# A Nanobody Interface with a DUF4242 Protein

A phenylalanine, set in a loop between a glycine and a proline, marked the modelled binding site on the DUF4242 domain-containing protein from Arenimonas sp. SCN 70-307. The binder was a 122-residue nanobody. All structures and binding outcomes described here were computed, and none was measured.

Target sequence: MPQYLIEREIPGAGSMSGEQLRDASRHSNDVLAQLGPEIQWVHSYVAGDKIYCVYNAPSEDLIRSHAEKSGFPANRITPVSAVINPATAK

Starting nanobody: QVQLQESGGGSVQAGGSLTLSCAASGYTKSIVAMGWFRQAPGKENEGVAAIHLYINLTTYADSVKGRFTISRDNAKDTVYLRMNSLKPEDTAIYYCASLRIFVFDEAEVDYWGQGTQVTVSS

The two are predicted to dock like this:
Amino acid sequence: MPQYLIEREIPGAGSMSGEQLRDASRHSNDVLAQLGPEIQWVHSYVAGDKIYCVYNAPSEDLIRSHAEKSGFPANRITPVSAVINPATAK
Amino acid sequence: QVQLQESGGGSVQAGGSLTLSCAASGYTKSIVAMGWFRQAPGKENEGVAAIHLYINLTTYADSVKGRFTISRDNAKDTVYLRMNSLKPEDTAIYYCASLRIFVFDEAEVDYWGQGTQVTVSS
């Protein structure tokens, strides 16, 4: 299944409280439940004025549908070519 | 369809306060974010404040931070803009907007209100 990196420009994202992050996560999960099992949220990094999300999905269309239903921007959606880590050296 | 109705505009002395309200009616279940834009005489429309109705995340223009507060009611169909420490530069027509996504971008507005005048005299 293709993997995508989504950049979301959200002013103040890195200053969100734990409660706000919990609410955002719950809201995202509610939207994912509406969209079905073919779109999967892997994790996100919240830093500065952005949220960087990693999703598995068959196409960008489902990622854009999630953005529209959740009300969060999807400023840039990039297919992930590879994931590397220290074990990749083996 | 959605209708947005602003209220609470008017005239006030510099340093004063006003609270604007925006009530959404019609098919409001699709609204996830709302905000306020303003247009001063001879200036471009600018975003003032926005709120994500489901997670209560807010953002403000730099020119109003610390002075303006956006909030919403529990039913998520009315938003408020509390404007404190008003300056003559805040004089504008204030428009309520529903937003498809949580950004300051006129291109993402689904519905506009009719506008309410705020006048701040020195």

Residues were numbered sequentially along each chain, without an antibody scheme. Initially, the binder's CDR2 lay against target Met16, Asp23, Ala24, His27, Ser70 and Phe72. CDR3 met the target's Gly71–Phe72–Pro73 loop, and CDR1 touched Gly71. Each mutant was made from, and compared with, the best design so far, called the working design.

## CDR2 and the helix bearing target His27

In the p.Tyr54Phe/p.Phe102Leu mutant, predicted binding was weaker than in the working design. Binder Tyr54 had rested against target His27, while the backbone of binder Phe102 had hydrogen-bonded to that of target Gly71. The mutant could not be placed reliably, and the effects of losing a hydroxyl and losing an aromatic ring could not be separated.

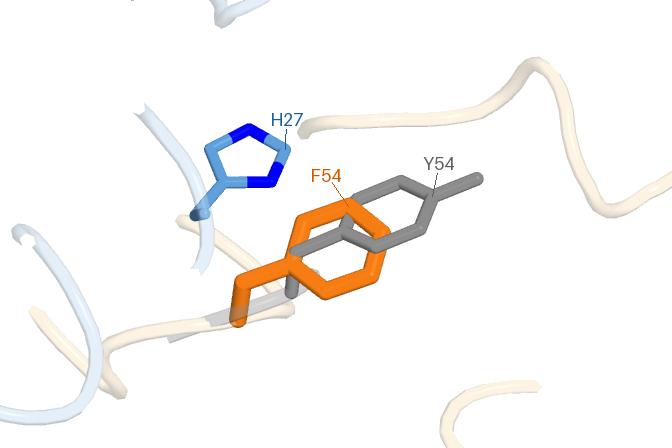
The p.Tyr54Phe mutation beside target His27, with the old side chain gray, the new one orange and the target blue. Each close-up shows one of several predicted models, with close polar atoms joined by dashes; some don't hold up in repeat predictions, and the text doesn't count them.

With p.Asn56Lys swapped in, the nanobody was predicted to bind much like the working design. Asparagine and lysine both only grazed target Gln20, so the added positive charge apparently found no useful partner. Asn56 was retained.

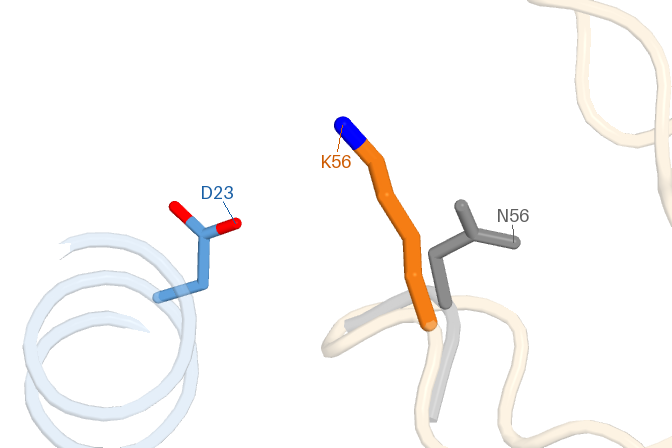
The p.Asn56Lys mutation with target Asp23.

Following p.Tyr54Thr, the modelled nanobody bound about as strongly as before. The small, branched threonine lay against target His27 as tyrosine had, suggesting that this contact did not require an aromatic ring. The mutation was not adopted.

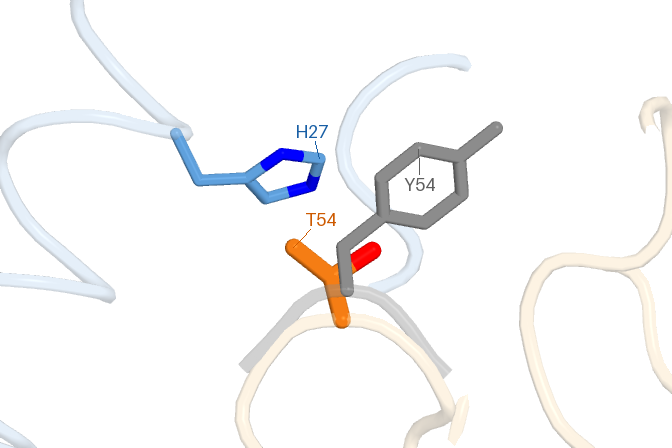
The p.Tyr54Thr mutation with target His27.

Given p.Tyr54Phe/p.Thr59Phe, the mutant was expected to fall short of the working design. Binder Tyr54 had contacted target His27, and binder Thr59 had just brushed target Pro11. A phenyl ring may have been too bulky at position 59, but no dependable model emerged to show this, and neither mutation was tested alone.

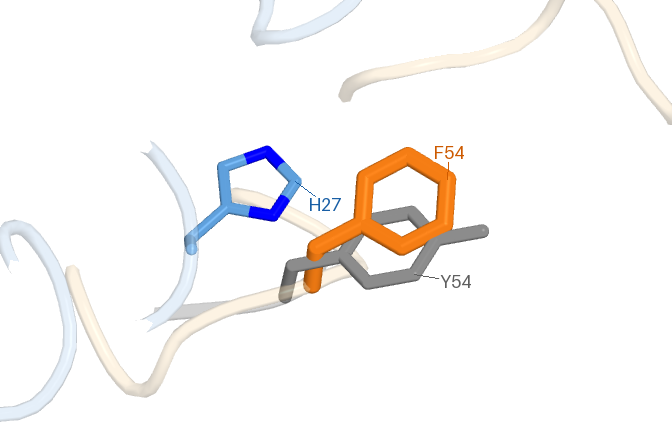
The p.Tyr54Phe member of the pair, with target His27.

In this binder, p.Tyr54Ser/p.Ile55Leu reduced predicted binding. Beside the contact of Tyr54 with target His27, binder Ile55 had fitted between target Asp23, Ala24 and Phe72. Leucine is similarly hydrophobic but branches farther from the backbone, which may have suited that space less well. The mutant's placement was uncertain, however, and the serine could also have contributed.

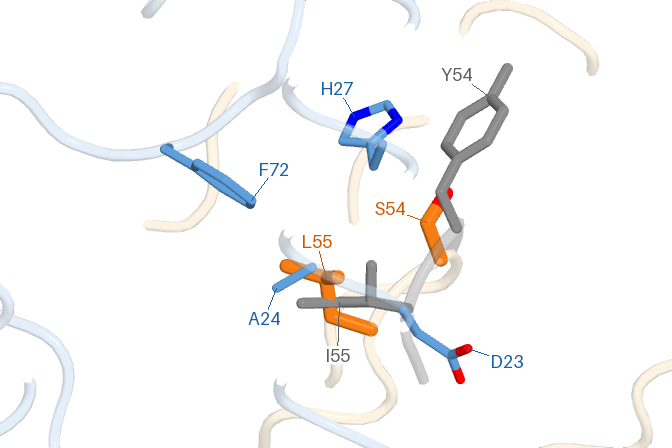
The p.Tyr54Ser/p.Ile55Leu mutations with target Asp23, Ala24, His27 and Phe72.

## The surface between target His27 and Phe72

In the p.Val32Tyr mutant, the computed association with the target was weaker than in the working design. Val32, in CDR1, had sat against target Gly71. Because glycine has no side chain, this was an approach to the target's main chain, perhaps with too little room for tyrosine. No trustworthy pose was available to confirm the crowding.

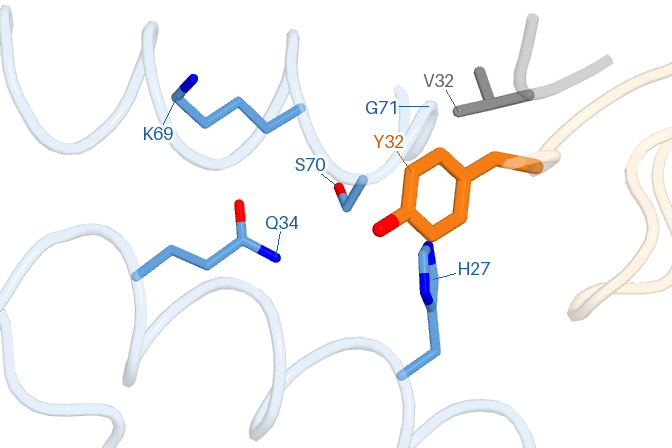
The p.Val32Tyr mutation with target His27, Gln34, Lys69, Ser70 and Gly71.

Swapping in p.His52Ser left a weaker predicted binder. His52, in CDR2, had pressed against target His27 and Phe72 while hydrogen-bonding to the backbone of target Ser70. Serine can also form hydrogen bonds, but it was probably too short to replace the imidazole ring in both roles. Its own contacts remained unresolved.

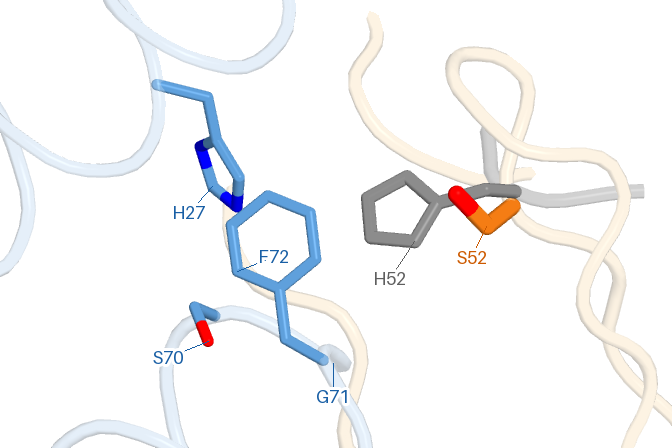
The p.His52Ser mutation with target His27, Ser70, Gly71 and Phe72.

Following p.Ile55Arg/p.Phe102Asn, the nanobody was predicted to bind more weakly. A long, charged side chain replaced the isoleucine next to target Ala24 and Phe72, and a small amide replaced the ring of the residue whose backbone paired with target Gly71. Either change could have disturbed the interface, for which no clear arrangement was found.

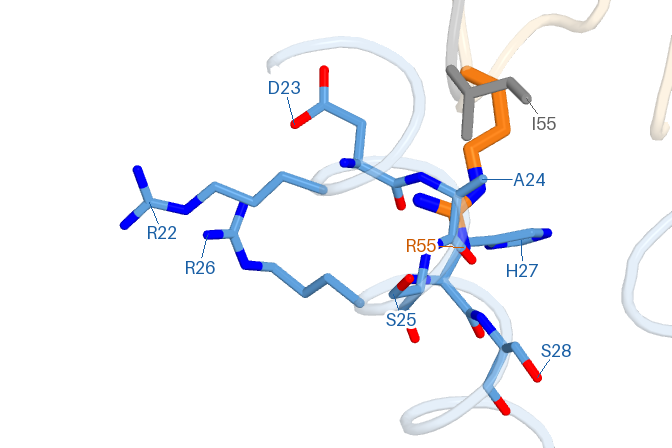
The p.Ile55Arg mutation, laid onto the working design's pose, with target residues Arg22 through Ser28.

With p.Tyr54Asn/p.Ile55Asp, the mutant was expected to trail the working design in binding. Aspartate at binder position 55 would have brought a negative charge into a largely nonpolar contact, close to the like charge of target Asp23. This explanation was tentative, because the complex was poorly defined and the binder residue against target His27 had changed too.

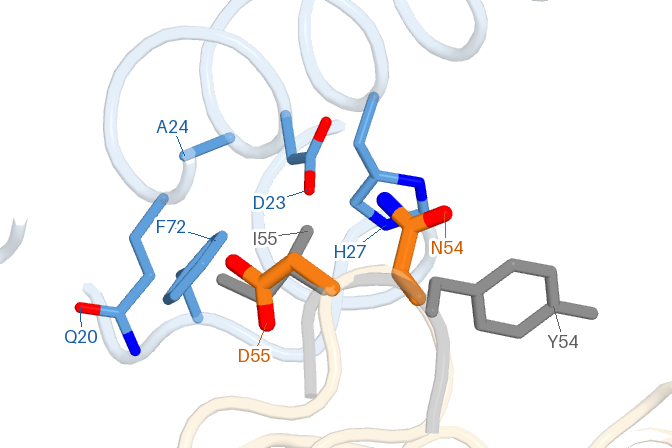
The p.Tyr54Asn/p.Ile55Asp mutations, laid onto the working design's pose, with target Gln20, Asp23, Ala24, His27 and Phe72.

The p.Tyr54Gly mutation did not appreciably alter predicted binding. Removing the side chain left only a glancing contact with target His27, which implied that the tyrosine had contributed little overall. The starting nanobody remained the working design.

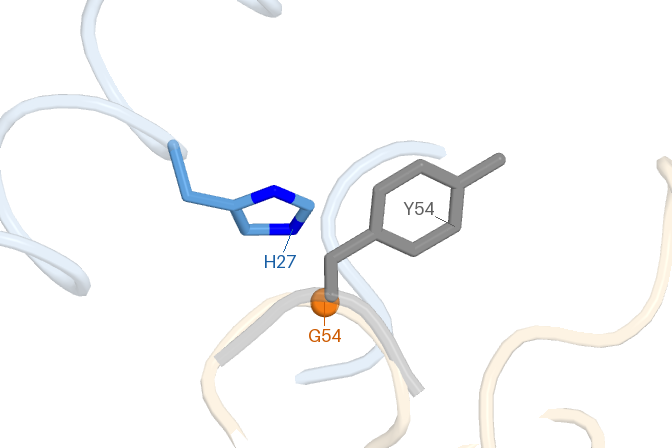
The p.Tyr54Gly mutation with target His27.

## CDR3 and the target loops

In the p.Tyr54Phe/p.Ile101Ser mutant, modelled binding was about as strong as in the working design. Binder Phe54 still met target His27, but Ser101 only skimmed target Glu68, whereas Ile101 had covered Gly71, Phe72 and Pro73.

The nanobody also shifted. Its Val32 left target Gly71, its Ile55 exchanged target Asp23 and Ala24 for Ile10, and its Leu57 reached target Pro73. The new contacts may have offset those lost. Neither mutation was carried forward.

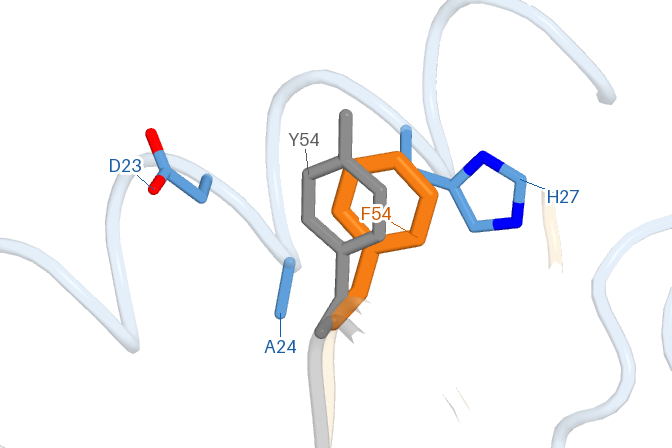
The p.Tyr54Phe mutation with target Asp23, Ala24 and His27, the old binder laid onto the new pose.

With p.Val32Gly/p.Ile101Tyr swapped in, the nanobody ended up a stronger predicted binder. Tyr101 kept the contacts with target Gly71, Phe72 and Pro73 and extended to Ala67 and Glu68 in the adjoining helix, while binder Gly32 scarcely reached Gly71. Elsewhere, binder Leu57 gained contact with target Phe72, and binder Phe102 with target Pro11. The broad ring plausibly covered more surface while glycine made room, although the mutations could only be credited jointly. This mutant became the working design.

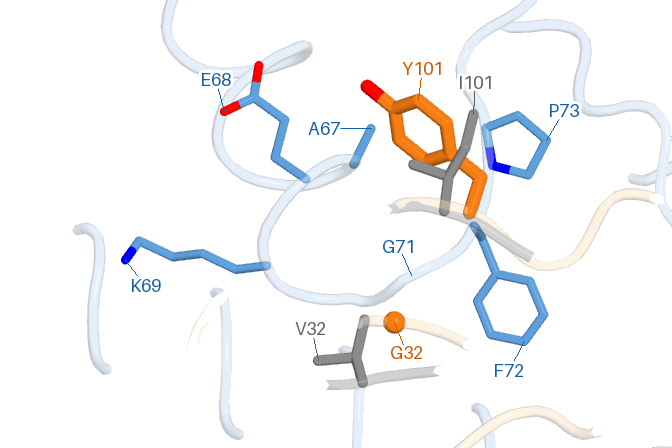
The p.Val32Gly/p.Ile101Tyr mutations with target Ala67, Glu68, Lys69, Gly71, Phe72 and Pro73.

After p.Thr59Gly, the modelled nanobody bound more weakly. In the new working design, binder Thr59 rested on target Pro11, but glycine made no consistent contact. Binder His52 gained a hydrogen bond to the backbone of target Gly71, apparently too little to compensate. Thr59 was retained.

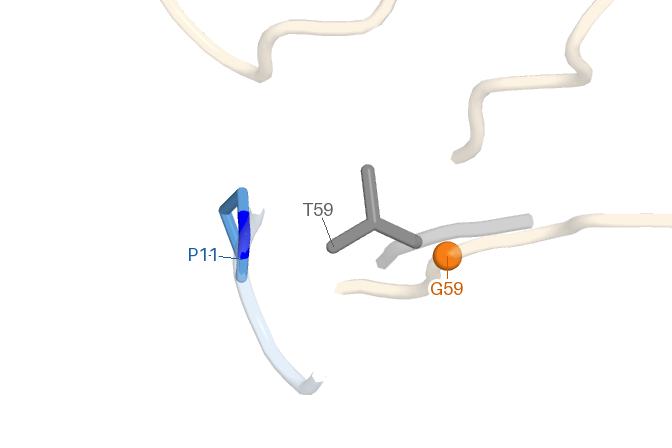
The p.Thr59Gly mutation with target Pro11.

Given p.Thr59Ala/p.Phe102Ser, the mutant was expected to fall far short of the working design. Both original binder residues had leaned on target Pro11, and Phe102 had also covered target Ile10. Shortening the two together probably stripped much of the packing from this nonpolar patch, although the mutant yielded no reliable complex and the loss could not be apportioned.

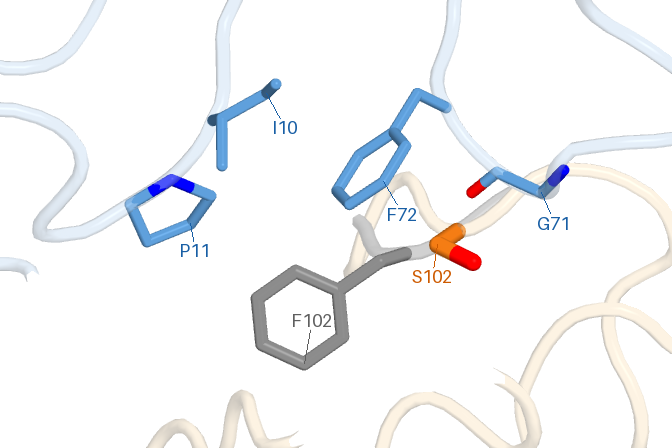
The p.Phe102Ser mutation, laid onto the working design's pose, with target Ile10, Pro11, Gly71 and Phe72.

In this binder, p.Phe102Tyr boosted predicted binding. Tyrosine preserved both the packing against target Ile10 and Pro11 and the main-chain hydrogen bond with target Gly71. The contacts were unchanged and so did not explain the benefit of the hydroxyl. Tyr102 entered the working design.

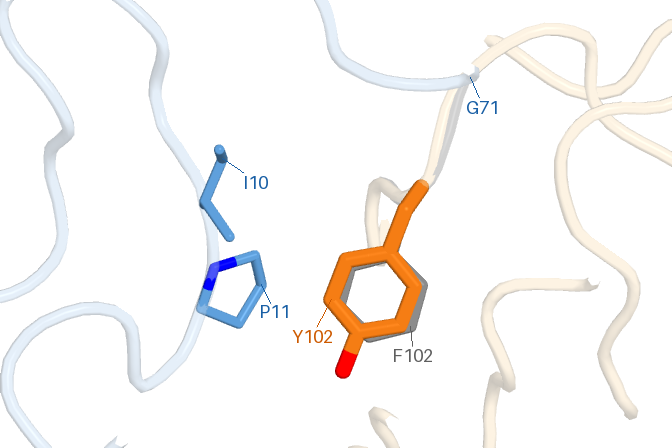
The p.Phe102Tyr mutation with target Ile10, Pro11 and Gly71.

## The helices flanking target Phe72

In the p.Ile55Val mutant, predicted binding was stronger than in the working design. Valine, one carbon smaller but still branched next to the backbone, kept the contacts with target Asp23, Ala24, His27 and Phe72. The neighbouring binder residue, Asn56, gained a backbone hydrogen bond to target Asp23, suggesting that the shorter side chain let CDR2 settle against the helix. Val55 was carried forward.

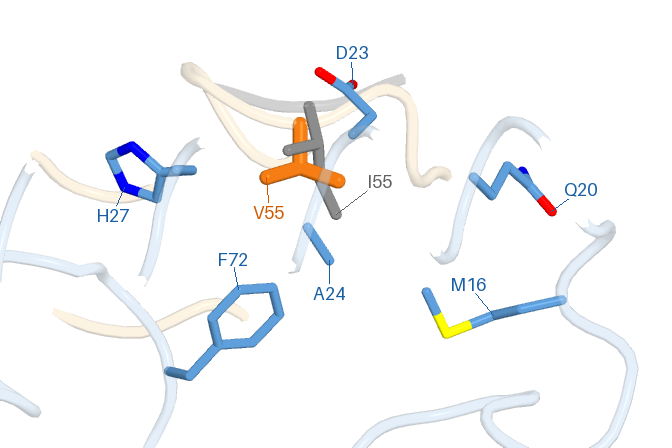
The p.Ile55Val mutation with target Met16, Gln20, Asp23, Ala24, His27 and Phe72.

Swapping in p.Gly32Val produced a weaker predicted binder. The restored valine contacted target Ser70 and Gly71, binder Val55 reached target Gln20, and binder Tyr102 hydrogen-bonded to the backbone of target Pro11. However, Val55 lost target Asp23 and His27, and the bond from binder Asn56 to Asp23 disappeared. Bulk in CDR1 thus seemed to add local contact at the expense of the fit of CDR2. Gly32 was kept.

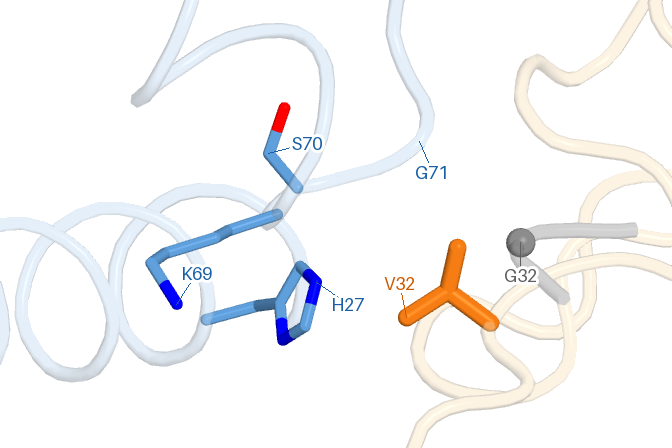
The p.Gly32Val mutation with target His27, Lys69, Ser70 and Gly71.

Following p.Tyr101Lys, the nanobody was predicted to bind far more weakly. Tyr101 had spanned target Ala67, Glu68, Gly71, Phe72 and Pro73. Lysine might in principle have paired with Glu68, but no convincing pose emerged. Its flexible, charged chain was probably a poor substitute for a flat ring on this surface.

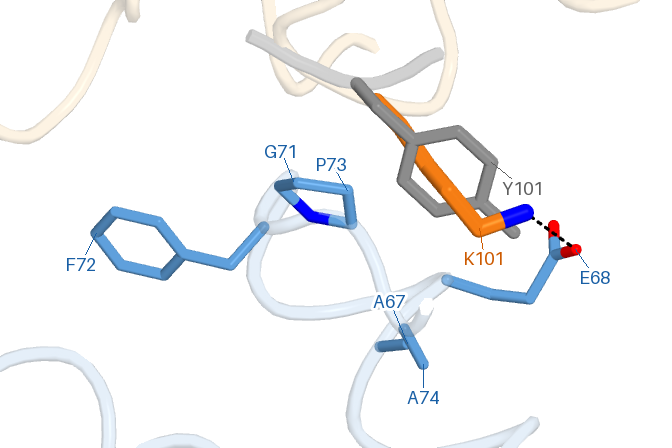
The p.Tyr101Lys mutation with target Ala67, Glu68, Gly71, Phe72, Pro73 and Ala74.

## The interface as a whole

The best design carried p.Val32Gly/p.Ile55Val/p.Ile101Tyr/p.Phe102Tyr. Its predicted binding was far better than that of the starting nanobody, although its interface was modelled with only moderate confidence.

Final nanobody: QVQLQESGGGSVQAGGSLTLSCAASGYTKSIGAMGWFRQAPGKENEGVAAIHLYVNLTTYADSVKGRFTISRDNAKDTVYLRMNSLKPEDTAIYYCASLRYYVFDEAEVDYWGQGTQVTVSS

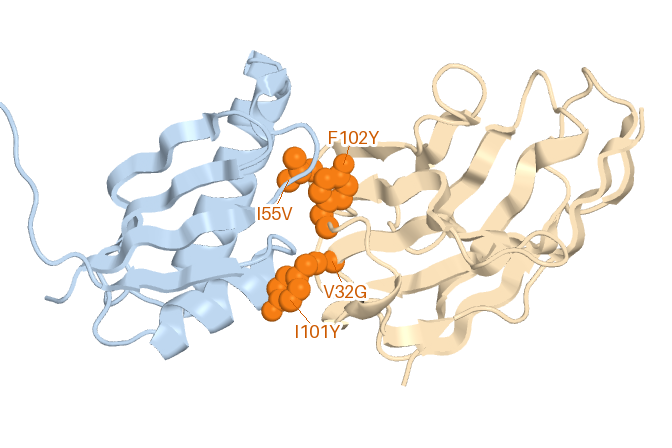
The whole final complex, with the target pale blue, the binder pale orange and the side chains that differ from the start as orange spheres.

The predictions favored a binder that surrounded the target's Gly71–Phe72–Pro73 loop. In CDR3, they favored tyrosine at position 101, bridging that loop and the adjoining helix, and tyrosine at 102, covering target Ile10 and Pro11 while its backbone paired with Gly71. In CDR2, they favored His52 for combined packing and hydrogen bonding, a compact hydrophobic valine at 55, and Thr59 against target Pro11. Glycine was preferred at CDR1 position 32, whereas positions 54 and 56 tolerated the single mutations tried in the starting nanobody.

The predictions argued against bulk at binder position 32, shortening at 52 or 59, and lysine at 101. Less certainly, because these were tested only alongside other mutations, they also disfavored leucine or a charge at 55 and loss of the aromatic ring at 102.